# Mutating a nanobody against a bacterial SPW repeat protein

The target is a bacterial SPW repeat-containing integral membrane domain-containing protein.

Target sequence: MEKPINRFVHGIIDYKYAAIVSAAPELAGFKDQEETATTLCRVMGSGALLYSVFTRYELGLFRVMPFKTHLMIDLAANALAVTAPWLFGFAHNQRARNTFLGAGLMGLTVALLTQTEEMGESPS

Starting nanobody, numbered sequentially rather than by an antibody scheme: DVQLVESGGGLVQPGGSLRLSCAASGFEFSAYLLSWFRQAPGKEREFIGAISRSKNTPYYAVSEKGRFTISRDNSKNTLYLQMNSLRPEDTAVYYCAARELFSIGSGEEAYQYWGQGTLVTVSS

Structure prediction before any mutation:
Amino acid sequence: MEKPINRFVHGIIDYKYAAIVSAAPELAGFKDQEETATTLCRVMGSGALLYSVFTRYELGLFRVMPFKTHLMIDLAANALAVTAPWLFGFAHNQRARNTFLGAGLMGLTVALLTQTEEMGESPS
Amino acid sequence: DVQLVESGGGLVQPGGSLRLSCAASGFEFSAYLLSWFRQAPGKEREFIGAISRSKNTPYYAVSEKGRFTISRDNSKNTLYLQMNSLRPEDTAVYYCAARELFSIGSGEEAYQYWGQGTLVTVSS
């Protein structure tokens, strides 16, 4: 039974996720209300971009980190994102809370539905 | 020495107004996220609202919309809660609280500094 998301498609989602999450405080309108949530979005977006660039997959640039490790980080980071409103005390803000729930649940779903096959490297 | 001291509580008639103040000392006031909580007799302490550090943008619990206004004056190291259209259900001890940007904790556990509370009684 094949999971529906392959490594290449996952990479496309990673870069879109990084851009959208980085801009989320402005797009959702909590930038001036929730400084904790805003800082976390910037860190999440920058972090997602950074480790995507270093991942060994088709859209990776430096390709030094195994894709399975990338997926483990996805699971941990998005689980943290889902819990962050309560963990860091901003669940009272509906815009920030719903943004983190949406992004985190989407990221978890994507990671769980992604094939774990490593980028097979033949001798060059 | 970190201190938060609430004042302005007292007895007020239903429909009346009251302004609470929270004077802060012993920490960099402008660096902290500030909130108001209240605890009615026999009930758990509940979140009323918070105000951002940089833009003085308040955010309120859904149940309190329209009647309460939070403001801060960083030049006086003071947080304010203006309460209008008071009802007997608003009778409680009101607390101000301060938290660091990335403090860990759900709800009130995220707050490092608390005032002693000021009693507001709404009664005919």
């Amino acid at each position: 039974m094949e999971k529906p998301i392959n490594r290449f498609v996952h990479g496309i989602i990673d870069y879109k996720y990084a851009a959208i999450v980085s801009a989320a405080p402005e797009l959702a309108g909590f930038k001036d209300q929730e400084e904790t949530a805003t800082t976390l979005c910037r860190v999440m977006g920058s972090g997602a971009l950074l480790y995507s660039v270093f991942t060994r997959y088709e859209l990776g640039l430096f390709r030094v980190m195994p894709f399975k490790t990338h997926l483990m980080i996805d699971l941990a980071a998005n689980a943290l994102a889902v819990t962050a409103p309560w963990l860091f005390g901003f669940a009272h803000n509906q815009r920030a809370r719903n943004t983190f729930l949406g992004a985190g649940l989407m990221g978890l779903t994507v990671a769980l539905l992604t094939q774990t096959e490593e980028m097979g490297e033949s001798p060059s | 020495d970190v201190q938060l001291v609430e004042s302005g509580g007292g007895l007020v008639q239903p429909g009346g107004s009251l302004r609470l103040s929270c004077a802060a000392s012993g920490f960099e006031f402008s660096a902290y996220l500030l909130s108001w909580f209240r605890q009615a007799p026999g009930k758990e302490r509940e979140f009323i609202g918070a105000i951002s550090r940089s833009k003085n943008t308040p955010y309120y619990a859904v149940s309190e919309k329209g009647r309460f206004t939070i403001s801060r004056d960083n030049s006086k190291n003071t947080l304010y809660l203006q309460m209008n259209s008071l009802r007997p259900e608003d009778t409680a001890v009101y607390y101000c609280a301060a938290r660091e940007l990335f403090s860990i904790g759900s709800g009130e556990e995220a707050y490092q500094y608390w005032g002693q509370g000021t009693l507001v009684t709404v009664s005919s």

All structures and effects on binding described here are a computational model's estimates, not measurements.

## Step 1: A31D

Replacing Ala31 in the nanobody's CDR1 with aspartate is predicted to boost binding. Neither residue holds a steady contact with the target, although elsewhere binder Arg99 now rests against target Gly89. Any benefit is presumably indirect. A31D enters the working design.

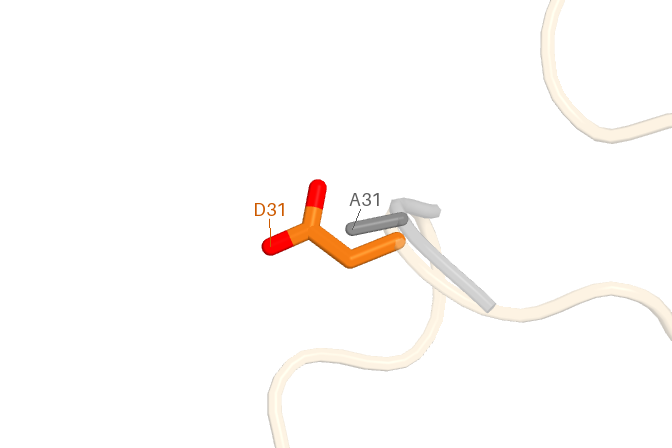
A31D with the old side chain in gray and the new in orange; target residues, blue in close-ups, are too distant to appear here. These views use one predicted model apiece and draw its polar contacts as dashes; the text goes by what most predictions agree on, which may be fewer bonds.

## Step 2: L101V

The CDR3 mutation L101V underperforms the working design in silico. Leu101 lies against target Glu35 and Thr36, and its backbone hydrogen-bonds to Thr36. Valine preserves the Thr36 contacts but loses Glu35, suggesting that it is too short to span this helical surface. Leucine stays.

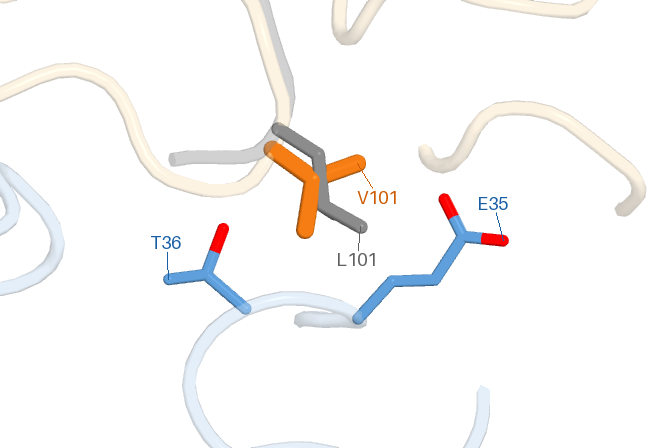
L101V beside target Glu35 and Thr36.

## Step 3: E100P

E100P, also in CDR3, is predicted to boost binding greatly. Glu100 has no stable target partner, and proline only grazes target Thr36. Around it, binder Leu33 gains contact with target Glu34, and binder Ser52 and Thr57 with target Gln33. Binder Arg53 loses its salt bridge to target Glu35, and binder Gly105 its backbone hydrogen bond to target Gly89.

Proline may hold the loop in a favorable shape, and removing a negative charge may suit this acidic site. The working design becomes A31D/E100P.

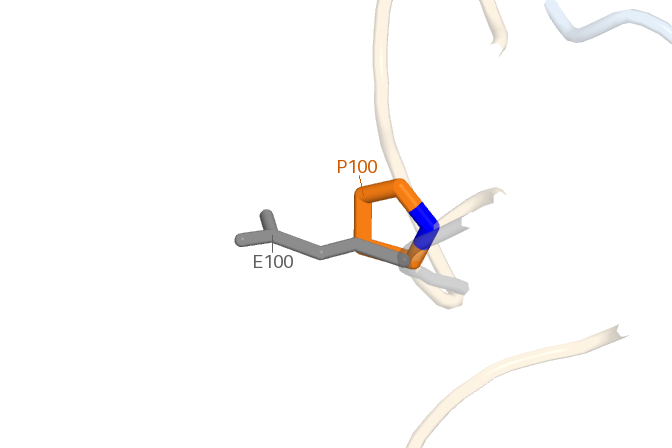
E100P, with no target residue near enough to draw.

## Step 4: S52R

With S52R in CDR2, the nanobody underperforms by a wide margin in silico. Ser52 hydrogen-bonds to the backbone of target Asp32 and sits against Gln33. Arginine trades these contacts for a salt bridge to target Glu35, while binder Arg53 loses its packing and backbone hydrogen bond there. Despite some new contacts elsewhere, the long side chain probably disrupts a close fit. Ser52 is retained.

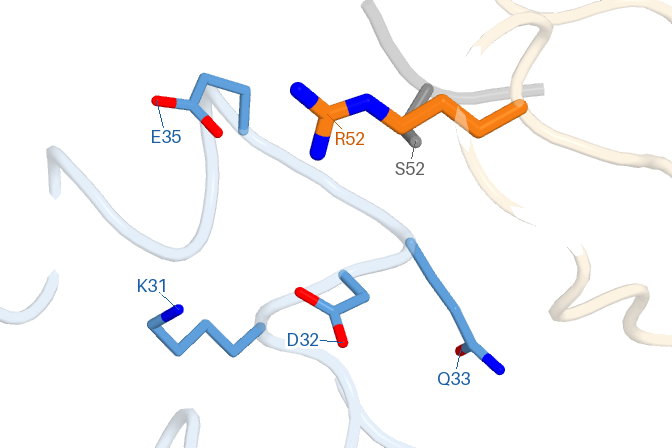
S52R with target Lys31, Asp32, Gln33 and Glu35.

## Step 5: S54F

Phenylalanine at CDR2 position 54 leaves predicted binding about the same. The serine side chain's hydrogen bond to target Glu35 disappears, but the backbone bond survives and binder Arg53 regains its salt bridge to that glutamate. These changes may offset each other. The mutation is not adopted.

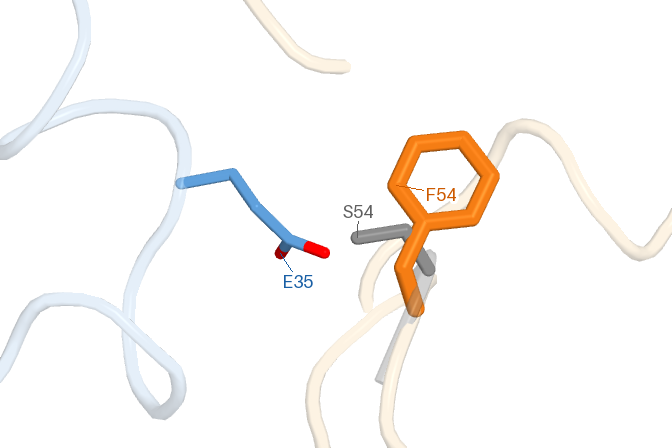
S54F next to target Glu35.

## Step 6: S54K

Lysine at the same position performs on a par with the working design in silico. Again only the backbone hydrogen bond to target Glu35 remains, and binder Arg53 recovers its salt bridge; binder Tyr59 also stops packing against target Glu34. The lysine forms no salt bridge itself, a reminder that nearby opposite charges need not pair. The working design is unchanged.

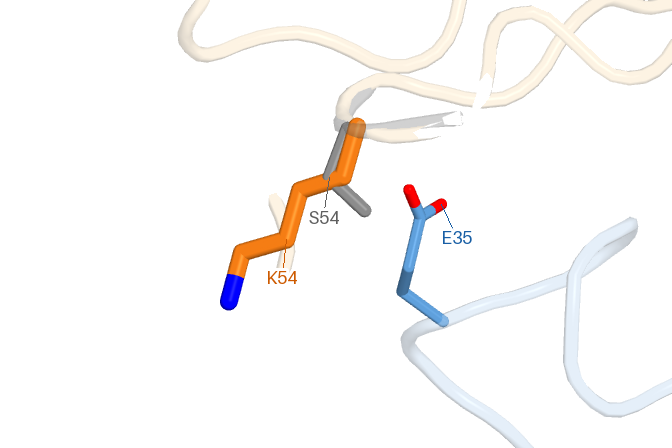
S54K next to target Glu35.

## Step 7: L33E

The CDR1 mutation L33E is predicted to diminish binding sharply. Binder Leu33 touches target Glu34, so the substitution puts a carboxylate close to another carboxylate. Binder Tyr59 also loses its packing with Glu34, and binder Arg99 its contacts with target Thr36 and Gly89. Charge repulsion is the likely cause, evidently outweighing the bonds regained by binder Arg53 and Gly105. Leucine is kept.

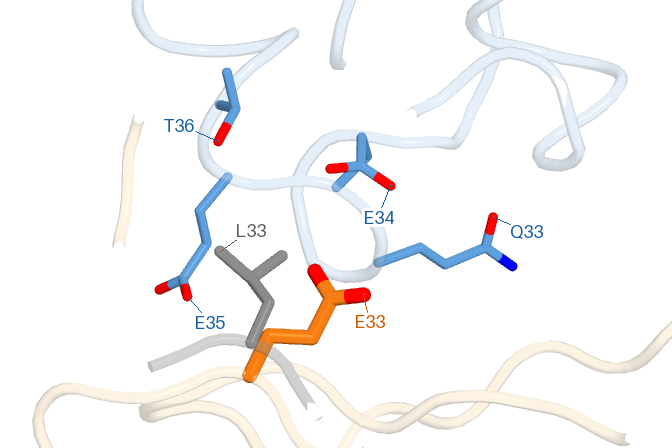
Binder mutation L33E near target Gln33, Glu34, Glu35 and Thr36.

## Step 8: Y59R

Y59R, in CDR2, substantially underperforms in silico. Tyr59 spans two target loops, lying against Gln33 and Glu34 in one and His92 and Asn93 in the other, with a hydrogen bond to Glu34. Arginine engages only His92. Binder Phe47 also loses contact with that histidine, and binder Ser52 loses its bond to target Asp32. A broad aromatic ring appears to fill this junction better than a flexible, charged chain, and tyrosine stays.

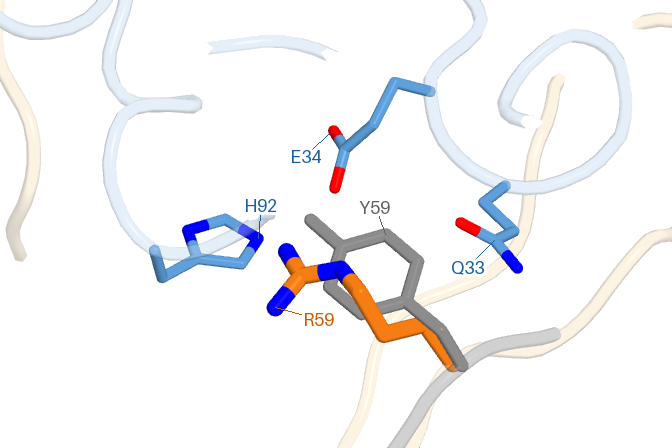
Y59R with target Gln33, Glu34 and His92, the old binder superimposed on the new pose.

## Step 9: G107Q

Changing Gly107 in CDR3 to glutamine makes little difference to predicted binding. The backbone hydrogen bond with target Trp86 persists, and the new side chain meets target Gly89 and His92, hydrogen-bonding to the latter. The cost of ordering and desolvating a polar side chain may cancel these additions. The working design keeps glycine.

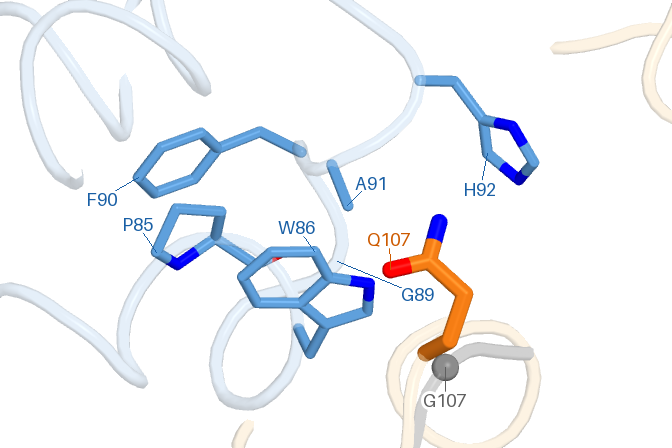
G107Q among target Pro85, Trp86, Gly89, Phe90, Ala91 and His92.

## Step 10: P58L

P58L in CDR2 is predicted to diminish binding severely. Pro58 only brushes target Gln33, yet the leucine variant cannot be placed reliably on the target, so its contacts are unknown. Proline may matter mainly by shaping the backbone between binder Thr57 and Tyr59. It is retained.

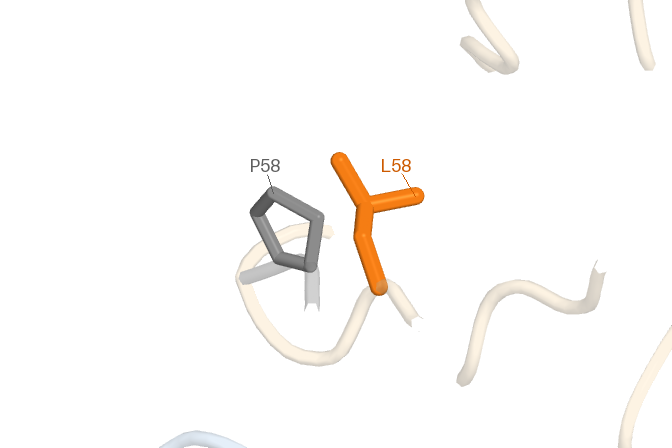
P58L, with no target residue within drawing distance.

## Step 11: R99H

The variant with histidine at CDR3 position 99 heavily underperforms in silico. Arg99 forms a salt bridge with target Glu34, hydrogen-bonds to Thr36 and the Phe88 backbone, and touches Gly89. Histidine keeps only the Phe88 and Gly89 contacts. Binder Leu33 and Val62 also part from target Glu34 and Gln94, respectively. These losses may contribute, but one substitution cannot separate the absence of arginine from a poor fit of histidine. Arg99 remains.

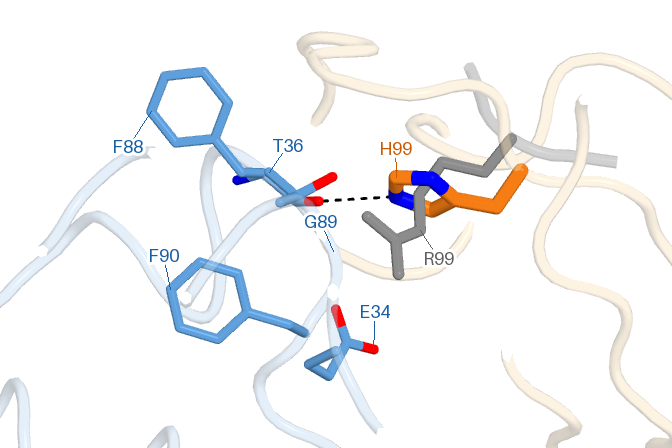
R99H with target Glu34, Thr36, Phe88, Gly89 and Phe90.

## Step 12: S52Y/I104L

Together, S52Y in CDR2 and I104L in CDR3 are predicted to diminish binding. Leu104 meets target Leu87 and Phe88 just as isoleucine does. Tyr52 gives up the bond to target Asp32, instead lying along Gln33 to Glu35 and hydrogen-bonding to Glu35 and Thr36. Binder Arg53 loses its packing and backbone bond to target Glu35, while binder Lys55 pairs with that glutamate but approaches the like-charged target Lys31.

The resemblance to S52R suggests crowding at position 52, although neither mutation is tested alone. Both are discarded.

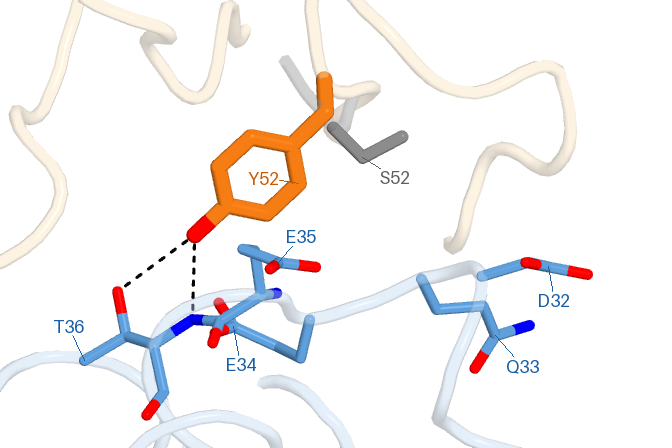
S52Y along target residues Asp32 to Thr36.

## Step 13: S54R/N56S

The CDR2 pair S54R/N56S outperforms the working design in silico. Arg54 keeps the backbone hydrogen bond to target Glu35 but lacks serine's side-chain bond, and position 56 has no lasting target contact before or after. Binder Arg53 regains its salt bridge, while binder Leu33 and Tyr59 lose contact with target Glu34 and His92, respectively.

That salt bridge also returns with the neutral S54F and S54K, so the contacts do not explain the gain, and neither mutation can take sole credit. Both join A31D/E100P in the working design.

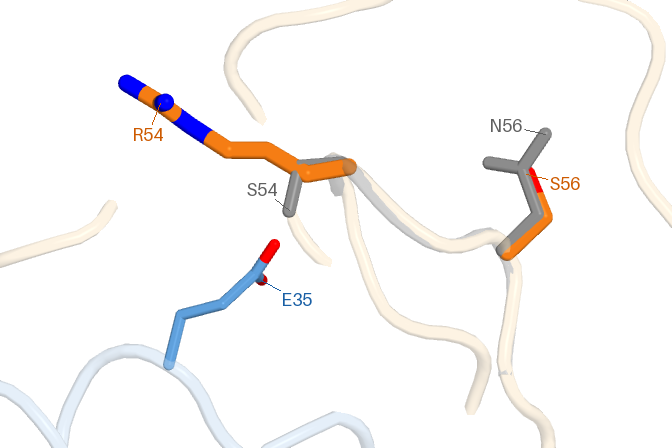
S54R/N56S with target Glu35.

## Step 14: K55R/Y59H

Combining K55R and Y59H in CDR2 is predicted to diminish binding greatly. In the working design, Lys55 rests on target Asp32, and Tyr59 engages target Gln33, Glu34 and Asn93. The variant yields no trustworthy bound arrangement to compare. Histidine may be too small to bridge the target loops, but K55R could also be responsible. Neither is carried forward.

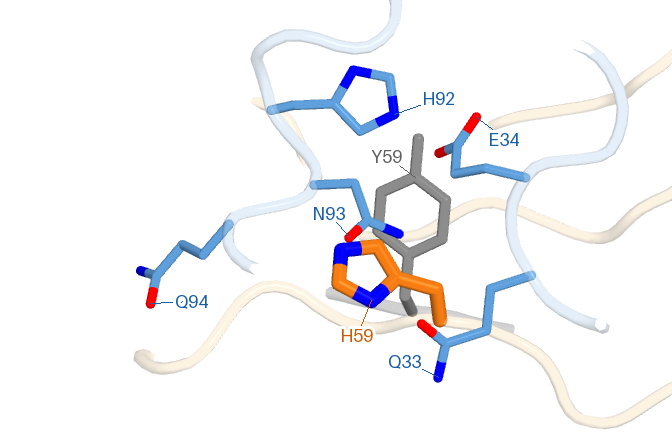
Y59H with target Gln33, Glu34, His92, Asn93 and Gln94.

## Step 15: R53Y/T57H

R53Y/T57H, again in CDR2, underperforms by a large margin in silico. Tyr53 still touches target Glu35 but lacks arginine's salt bridge and backbone hydrogen bond. His57 still touches target Asp32 but loses threonine's bond to its backbone and the contact with Gln33. Binder Tyr59 regains target His92, yet the loss of polar anchors along the acidic stretch probably dominates. The individual effects cannot be separated, and the pair is dropped.

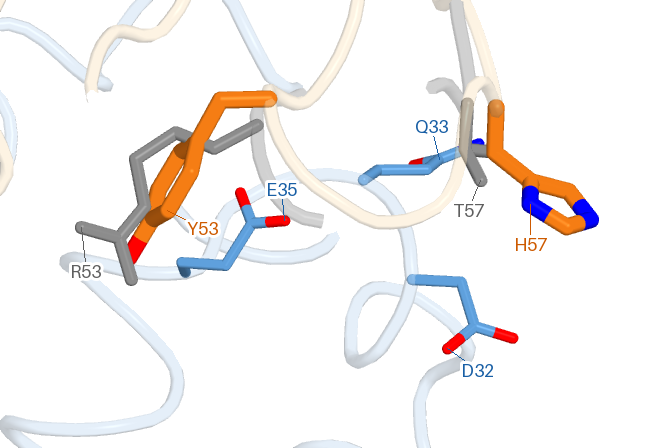
R53Y/T57H beside target Asp32, Gln33 and Glu35.

## Step 16: S106M

Predicted binding is essentially unchanged by S106M in CDR3. Serine and methionine each make only glancing contact with target Trp86, so the larger hydrophobic side chain apparently finds little extra surface to bury. Ser106 stays.

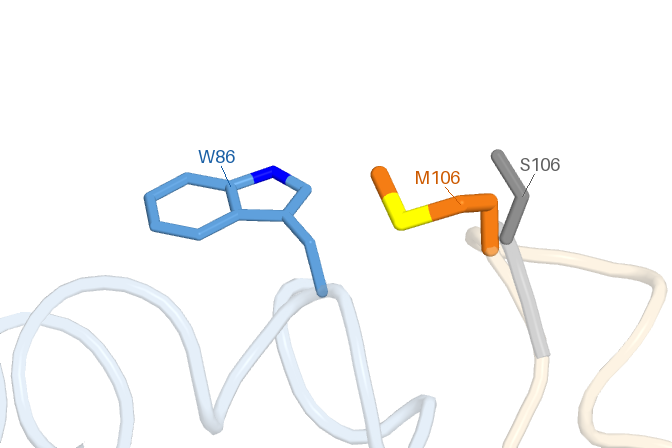
S106M near target Trp86.

## Step 17: R99L

Leucine at CDR3 position 99 roughly matches the working design in silico. It merely skims target Phe88 and Gly89, giving up arginine's hydrogen bonds to their backbones and to Thr36, as well as the salt bridge to Glu34. A backbone hydrogen bond to target Thr36 shifts from binder Leu101 to Phe102.

Arginine's polar network thus seems dispensable here. The R99H penalty may reflect histidine itself, or the earlier working design in which it is tested. With no gain from leucine, Arg99 is kept.

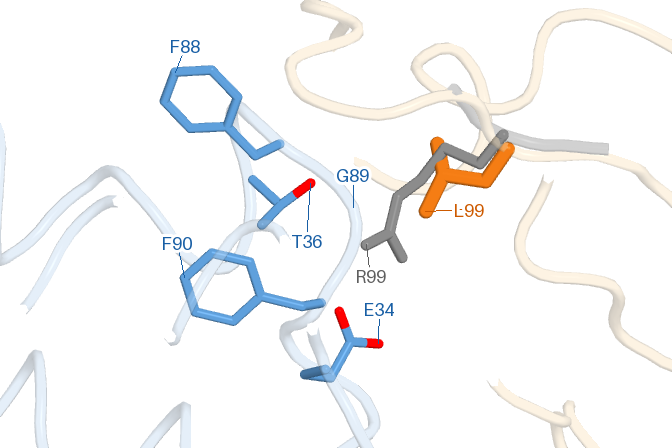
R99L with target Glu34, Thr36, Phe88, Gly89 and Phe90.

## Step 18: Y59W

Y59W in CDR2 has little effect on predicted binding. Tryptophan covers target Gln33, Glu34, His92 and Asn93, and hydrogen-bonds to the Gln33 backbone in place of tyrosine's bond to Glu34. Binder Thr57 loses contact with target Gln33. Either large aromatic residue seems able to span the two loops, and the working design retains tyrosine.

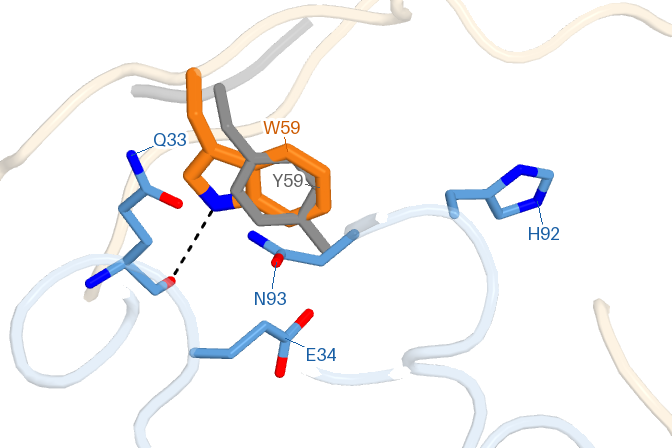
Y59W with target Gln33, Glu34, His92 and Asn93.

## The resulting design: A31D/S54R/N56S/E100P

The best design in the series is the working design from step 13, which far outperforms the starting nanobody in silico and has a confidently predicted interface.

Its sequence: DVQLVESGGGLVQPGGSLRLSCAASGFEFSDYLLSWFRQAPGKEREFIGAISRRKSTPYYAVSEKGRFTISRDNSKNTLYLQMNSLRPEDTAVYYCAARPLFSIGSGEEAYQYWGQGTLVTVSS

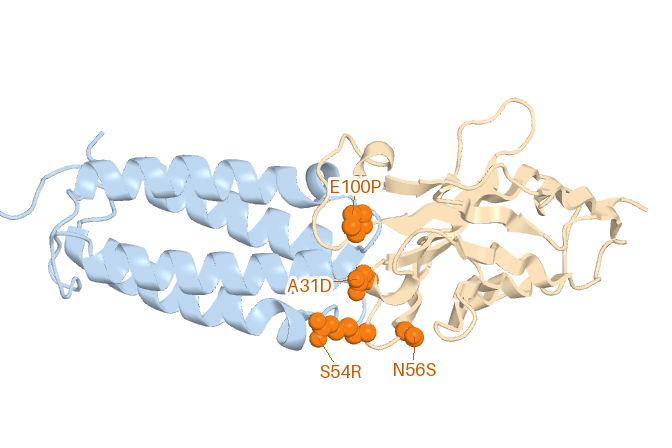
The whole complex, with the target in pale blue, the nanobody in pale orange and side chains that differ from the start as orange spheres.

## What this target wants from a binder

The predictions favor polar contacts along the target's acidic stretch from Asp32 to Glu35. In the binder's CDR2, a small Ser52 and Thr57 hydrogen-bond to the target backbone, and Arg53 pairs with target Glu35. A large aromatic at binder position 59, tyrosine or tryptophan, links this stretch to the target loop bearing His92 and Asn93, with framework Phe47 and Val62 alongside.

Against the target's helices, the favored designs present hydrophobic CDR3 side chains. Binder Leu101 reaches target Glu35 and Thr36, binder Phe102 covers target Thr36, Thr39, Leu40 and Phe88, and binder Ile104 meets target Leu87 and Phe88. Binder Pro58, Pro100 and Asp31 are favored despite little direct contact, and Arg54 with Ser56 is favored as a pair. Binder positions 54, 106 and 107 tolerate the larger residues tried, and position 99 accepts arginine or leucine.

The predictions argue against bulk at binder position 52, a negative charge at 33, arginine at 59, histidine at 99, valine at 101, leucine at 58, and the R53Y/T57H pair. They give no assured reward for an added contact, especially one that displaces the backbone hydrogen bonds of CDR2.